The target is a polymerase nucleotidyl transferase domain-containing protein from bacteria.

Target sequence: MNEKELLDRVAKVILETAQPRRIVLFGSRARGESNPDSDFDLLVIMPDGTCTEEIDRQIRRRLIDPHVSYDILVLTESGYHEKSQEGWLFFAEIERDGRILYAA

Starting nanobody, numbered sequentially from its first residue: QVQLQESGGGLVQPGGSLRLSCAASGLDYEFYSMSWYRQAPGKERELVATTYSYIDVTQYADSVKGRFTISRDNAKNTVSLQMNSLKPEDTAVYYCNLRISPFRGSYDYWGQGTQVTVSS

In silico complex, binder last:
């Protein structure tokens, strides 16, 4: 399964599991610096009021694949905004490099 | 760099159909969304439909579900909006939008718009 097919599958699993506002690809695959073994780094932005820990658990339960490594970060809209304002390099890189997969 | 050209607007009677097209040139990005927006006189611009370059998903405003269909031709970098069962309230300037960043930023591109008029 190629990268596009894997990302389409992952995005659809996320959409079937939750109703996110956005799904963002970040990390080395978003930068075009990946190899076949690179993680799929995904940010899932949910509406405020969402129990993000429960959504994270449900997504991870459905994405069990021993040959693919996923790094899923689930935040609410306001939670993402707060973290992005804290100045952490991690979130600055996501805003610079992130690629749109889905945006409601 | 990215330029969007809409076509297909016009005058149609209620219940009629139109097909809008938006061709993108100068597009060097793998990940983007393409959307149709519309703006009626005196109203705010509203989202009508969205499709994505990398995943096979479409979205519609509630007011157009079941009547409008968005489709994308990757080979030609073209998105189309098939509009059926048109109503006077669908009268607006329709804009093609291409968006590269999932965050509000400098990579939002807009066409100049095409007029759709549904008159009785």

Everything here about structure, contacts and better or worse binding comes from computation; none of it has been measured at the bench.

The first candidate carries Y32N/R99T. Binder Y32 sits in CDR1 and binder R99 in CDR3, and in the starting design each makes only marginal contact with target I100. Predicted affinity decreases sharply, and the model no longer settles on a binding pose. With so little contact to lose, the interface doesn't explain the size of the drop, and the pair can't be separated. The starting design stays the running best.

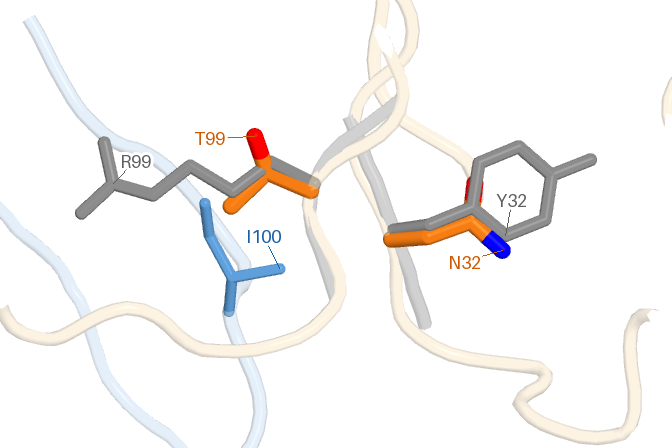
Close-up of Y32N/R99T near target I100, with old side chains in gray, new ones in orange and target residues in blue. The close-ups each come from a single predicted structure, whose polar contacts are dashed; the text goes by what most predictions agree on, which may be fewer bonds.

Next comes Y52I/P102E, again on the starting design. Binder Y52, in CDR2, lies against target L101 and Y102 and hydrogen-bonds to the backbone of target A103. Binder P102, in CDR3, rests among target V24, G98, R99 and I100, while its own backbone hydrogen-bonds to target R22. The result is a large decrease in predicted affinity, with no reliable pose. A likely reason is that isoleucine gives up both the ring and the hydroxyl, while glutamate puts a charge where a compact nonpolar residue sat. Which matters more is unknown.

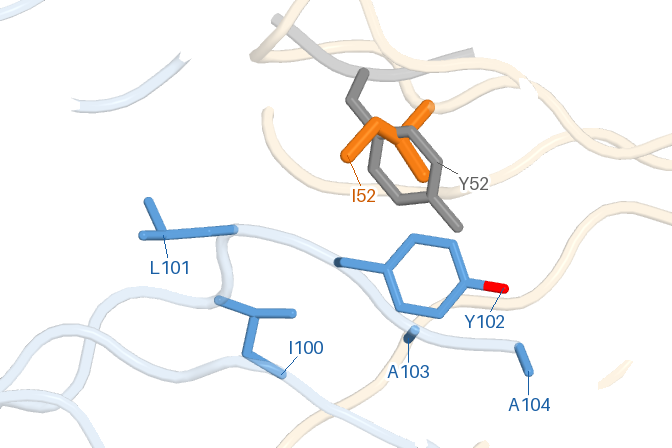
Close-up of Y52I, with target I100, L101, Y102, A103 and A104 drawn.

The third candidate stays in CDR2 with Y54V/D56S. Binder Y54 contacts target K4, L7 and L101 and hydrogen-bonds to target E3. Binder D56 uses its backbone to hydrogen-bond to target D8. Here predicted affinity increases, and this pair becomes the running best. V54 keeps K4 and L7 but gives up E3 and L101. S56 keeps the backbone bond and adds side-chain hydrogen bonds to target D8 and K12. One plausible reading is that an uncharged serine suits the neighborhood of acidic D8 better than an aspartate does, but the mutations arrive together.

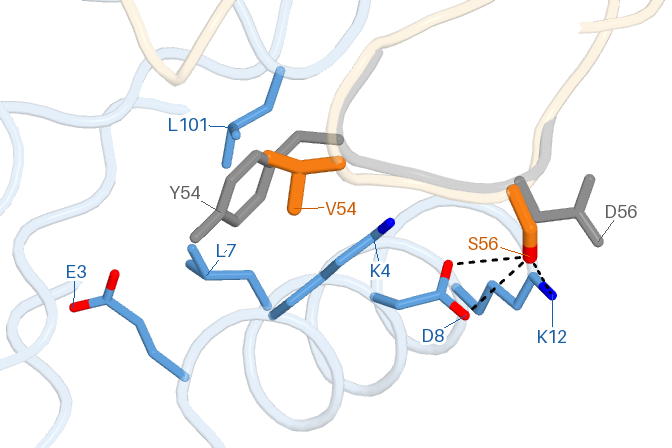
Close-up of Y54V/D56S, with target E3, K4, L7, D8, K12 and L101 drawn.

On that new background, Y52M/P102D returns to two familiar positions. Binder Y52 still touches target I100, L101 and Y102 and bonds to the backbone of A103; binder P102 still sits by target V24, R99 and I100, with its backbone bonded to R22. Predicted affinity falls steeply and the pose is lost. Methionine is nonpolar but has no ring, and aspartate is charged, so the likely problem resembles that of Y52I/P102E. The running best is unchanged.

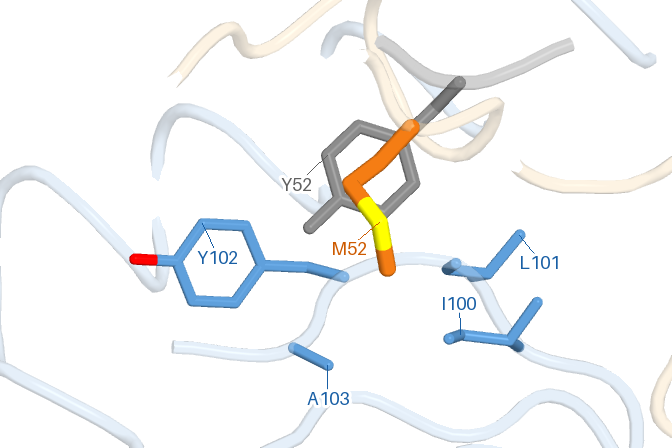
Close-up of Y52M laid onto the earlier design's pose, with target I100, L101, Y102 and A103 drawn.

A single mutation follows: F31Y, in CDR1. Binder F31 lies against target L7, L25, R99 and L101. Predicted affinity is essentially unchanged, so the running best stands. Y31 keeps L7, L25 and R99, loses L101, and gains a hydrogen bond to target E3. The new polar contact may roughly offset the lost nonpolar one.

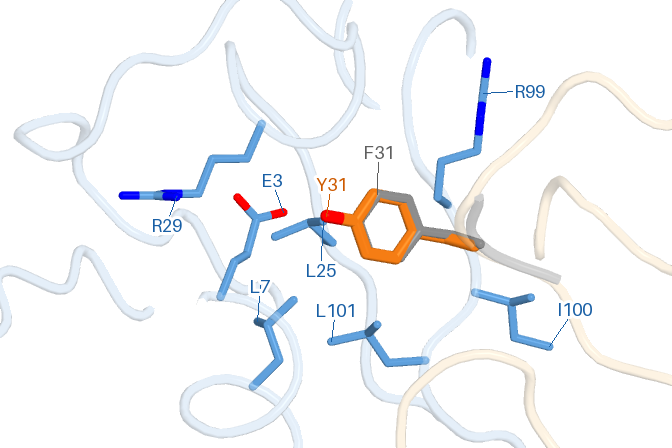
Close-up of F31Y, with target E3, L7, L25, R29, R99, I100 and L101 drawn.

I55H is also tested alone. Binder I55, in the middle of CDR2, nestles among target D8, A11, L101 and Y102. This time predicted affinity decreases, though not drastically. H55 still reaches D8 and A11 and hydrogen-bonds to the backbone of target L101, but its contact with Y102 goes, and neighboring binder residues F31 and V54 lose contacts too. The probable cause is that a polar ring is a poorer match than isoleucine for this largely nonpolar spot. The mutation isn't kept.

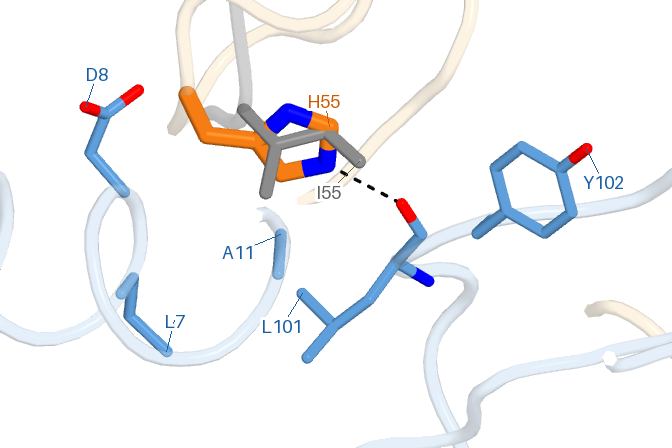
Close-up of I55H, with target L7, D8, A11, L101 and Y102 drawn.

Position 55 changes again in S33W/I55N. Binder S33, in CDR1, touches target I100, and I55 makes the contacts just described. Predicted affinity drops a long way, and no dependable pose emerges. Tryptophan is far bulkier than serine, and asparagine is polar where isoleucine is greasy; either could be responsible. The running best remains Y54V/D56S.

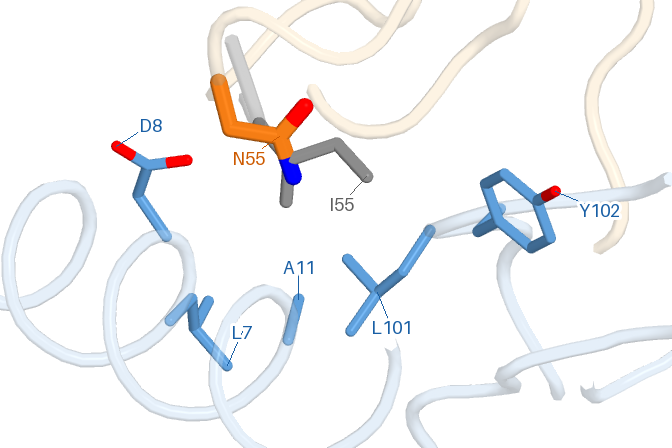
Close-up of I55N laid onto the earlier design's pose, with target L7, D8, A11, L101 and Y102 drawn.

Y52T/I55Y alters two neighbors in CDR2: Y52, against target I100, L101 and Y102 with its bond to the A103 backbone, and I55, against D8, A11, L101 and Y102. Predicted affinity decreases, and the binder shifts on the target. T52 has only slight contact left, while Y55 turns up near target L7, R99 and L101. Threonine is probably too small to replace tyrosine's ring, although the larger residue at 55 may also contribute. The running best holds.

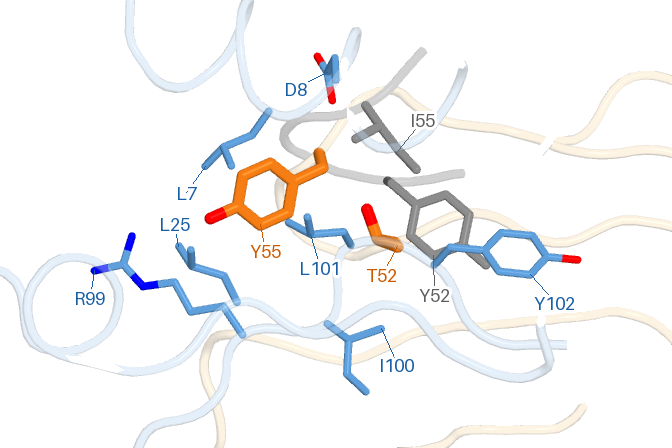
Close-up of Y52T/I55Y, with target L7, D8, L25, R99, I100, L101 and Y102 drawn.

Y52F/S101L pairs the same CDR2 tyrosine with binder S101 in CDR3, which has only light contact with target E95 and G98. Predicted affinity increases, and both mutations join the running best. F52 keeps its contact with target Y102 but gives up the bond to A103. Binder L101 now lies against target I100, and the two share a backbone-to-backbone hydrogen bond. The added nonpolar contact at 101 is a reasonable explanation, but the pair isn't split. F52 at least keeps the aromatic ring that isoleucine, methionine and threonine lack.

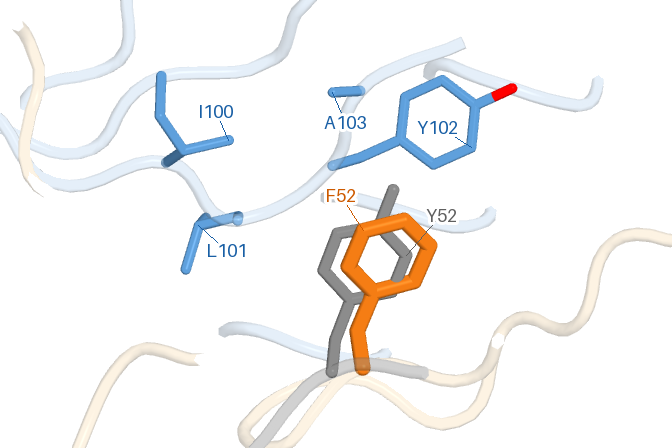
Close-up of Y52F, with target I100, L101, Y102 and A103 drawn.

The next candidate is I55Y/S56T. Binder I55 is still lodged among target D8, A11, L101 and Y102; binder S56 hydrogen-bonds to D8 through its backbone and to D8 and K12 through its side chain. The model finds no trustworthy pose, and predicted affinity decreases heavily. Threonine is a modest change, so tyrosine's extra size at 55 is the likelier suspect, though that's unproven. Neither mutation carries forward.

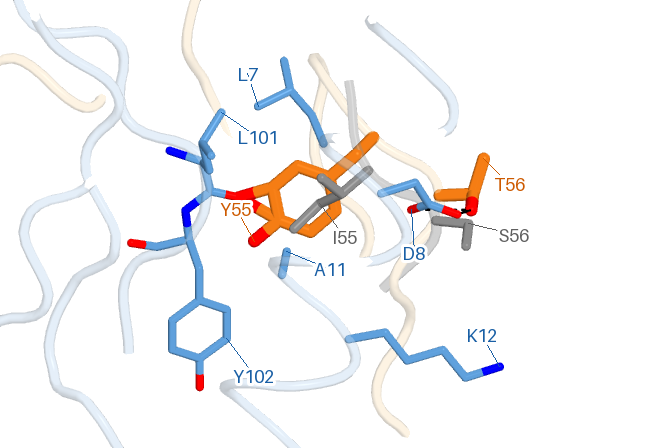
Close-up of I55Y/S56T, with target L7, D8, A11, K12, L101 and Y102 drawn.

In CDR3, P102F/R104P replaces a proline that now only grazes target G98 and I100, and an arginine that forms a salt bridge with target E95 while sitting near like-charged R22. A large loss of predicted affinity follows. The binder moves: F102 lands against target L73, F90 and F91, and P104 holds no steady contact. Proline can't replace arginine's charge, so losing the salt bridge is one likely factor. The running best is retained.

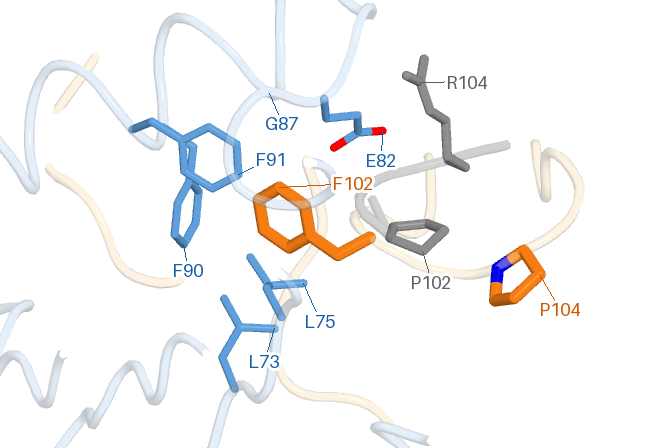
Close-up of P102F/R104P, with the old binder laid onto the new pose and target L73, L75, E82, G87, F90 and F91 drawn.

F31P/I55R strikes two nonpolar contact residues. Binder F31 covers target L25, R99 and L101; I55 covers D8, A11, L101 and Y102. Predicted affinity collapses, along with any confident placement. Proline lacks the aromatic ring, and arginine brings charge into a mostly nonpolar site, so both are plausible culprits. Nothing is adopted.

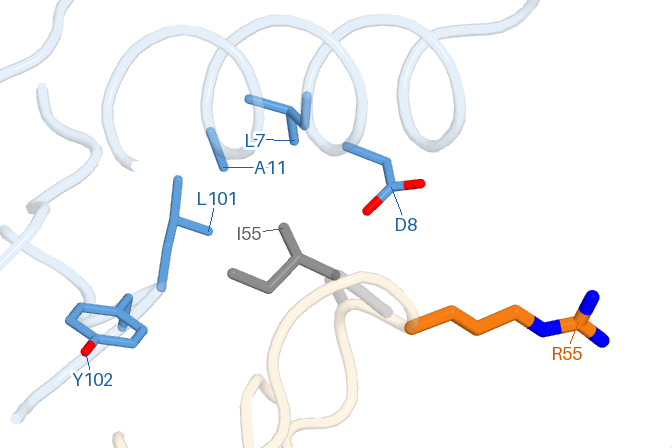
Close-up of I55R laid onto the earlier design's pose, with target L7, D8, A11, L101 and Y102 drawn.

With S53M/F103R, one residue is peripheral and the other buried. Binder S53, in CDR2, just reaches target K4. Binder F103, in CDR3, fills a pocket of target V24, L43, Y80, I94, E95 and G98, and shares a backbone-to-backbone hydrogen bond with G98. Predicted affinity is much lower, and no pose holds. A charged arginine in place of phenylalanine in that mainly greasy pocket is the likely reason, though S53M comes with it. The running best doesn't move.

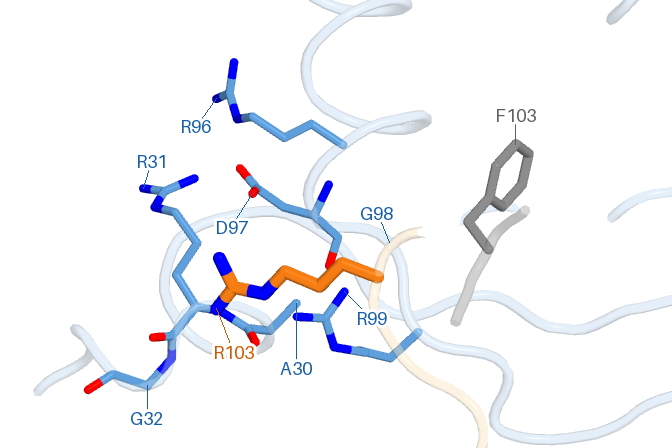
Close-up of F103R laid onto the earlier design's pose, with target A30, R31, G32, R96, D97, G98 and R99 drawn.

S56L/L101K tests a polar position and a nonpolar one. Binder S56 has its hydrogen bonds to target D8 and K12; binder L101 has its contact and backbone bond with target I100. The outcome is a severe decrease in predicted affinity, with no usable pose. Leucine can't make serine's side-chain hydrogen bonds, and lysine sets a charge beside nonpolar I100. The blame can't be divided, and the running best survives.

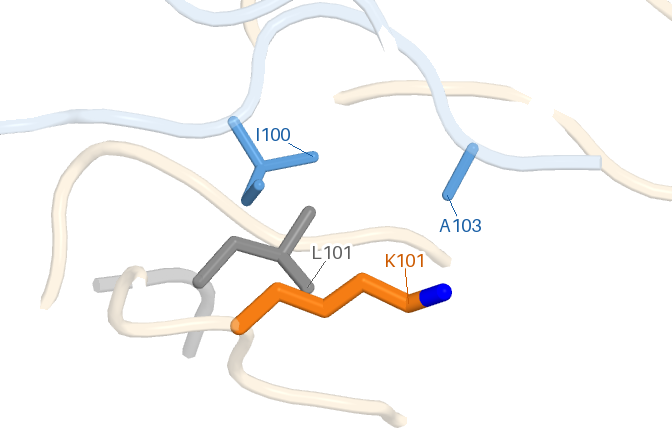
Close-up of L101K, with target I100 and A103 drawn.

Y107T stands alone, near the end of CDR3, where binder Y107 has no steady contact with the target. Predicted affinity increases, and T107 enters the running best. It doesn't touch the target either, so the contacts offer no explanation.

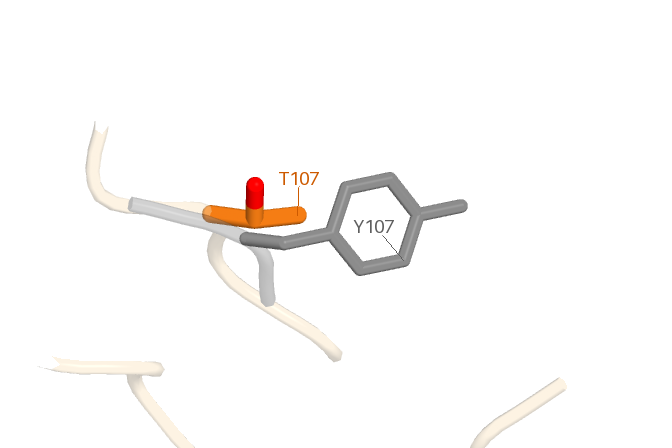
Close-up of Y107T, with no target residue close enough to be drawn.

I55K/P102Y revisits two positions. Binder I55 now contacts target L7, D8, A11 and L101, and P102 still brushes G98 and I100. Predicted affinity plunges and the pose dissolves. Lysine's charge suits the nonpolar part of that site poorly, even with acidic D8 nearby, and tyrosine is much larger than proline. The running best stays put.

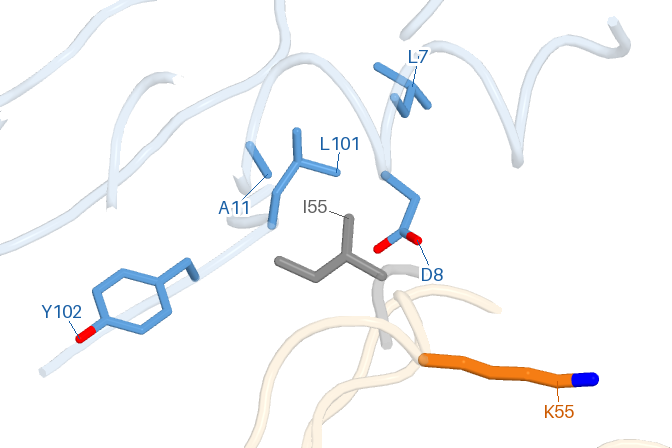
Close-up of I55K laid onto the earlier design's pose, with target L7, D8, A11, L101 and Y102 drawn.

S56D/I100L restores the starting aspartate at 56 and changes binder I100, a CDR3 residue with no steady target contact. Predicted affinity increases, and the pair is kept. D56 retains the backbone hydrogen bond to target D8 but loses the side-chain bonds to D8 and K12. L100 still has no steady contact. The visible contacts therefore don't account for the gain.

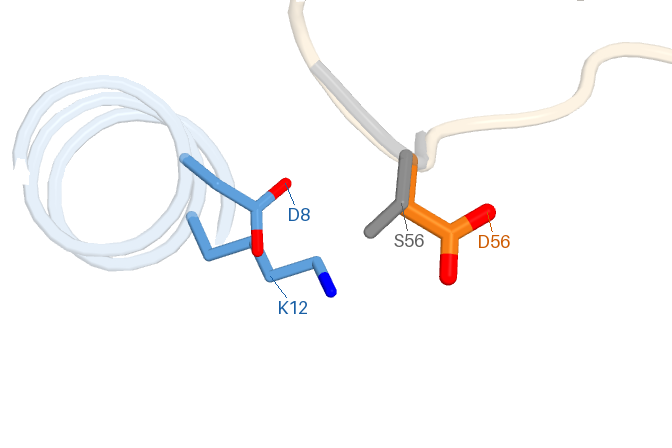
Close-up of S56D, with target D8 and K12 drawn.

That last candidate is the overall best, with a predicted affinity far above the starting design's. It differs from the start by Y52F, Y54V, I100L, S101L and Y107T.

Best design: QVQLQESGGGLVQPGGSLRLSCAASGLDYEFYSMSWYRQAPGKERELVATTFSVIDVTQYADSVKGRFTISRDNAKNTVSLQMNSLKPEDTAVYYCNLRLLPFRGSTDYWGQGTQVTVSS

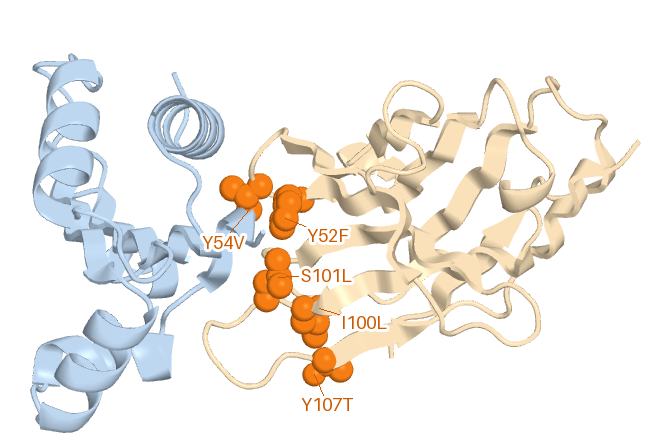
The whole complex, with the target in pale blue, the binder in pale orange and the side chains that differ from the start as orange spheres.

So what does this target want from a binder? The predictions favor nonpolar side chains over its greasy surface. At 55, isoleucine fits between target A11 and L101: histidine alone is predicted to be worse, and asparagine, tyrosine, arginine and lysine all do worse in pairs. At 31, an aromatic residue serves, with phenylalanine and tyrosine about equal. At 52, the aromatic residues fare best, though every test there is paired. Phenylalanine at 103 fills the pocket around target V24, Y80 and I94, and leucine at 101 meets target I100; a positive charge at either place accompanies a steep predicted loss.

Some lessons are looser. Arginine at 104 pairs with target E95 and seems worth keeping. Proline at 102 is best left alone, since acidic and bulky aromatic replacements all appear in failing pairs. Valine at 54 arrives in a successful pair. At 56, both serine and aspartate occur in improved designs, so the shared backbone bond to target D8 may matter more than the side chain. Finally, Y107T is a reminder that a residue away from the interface can shift the prediction for reasons the contacts don't show.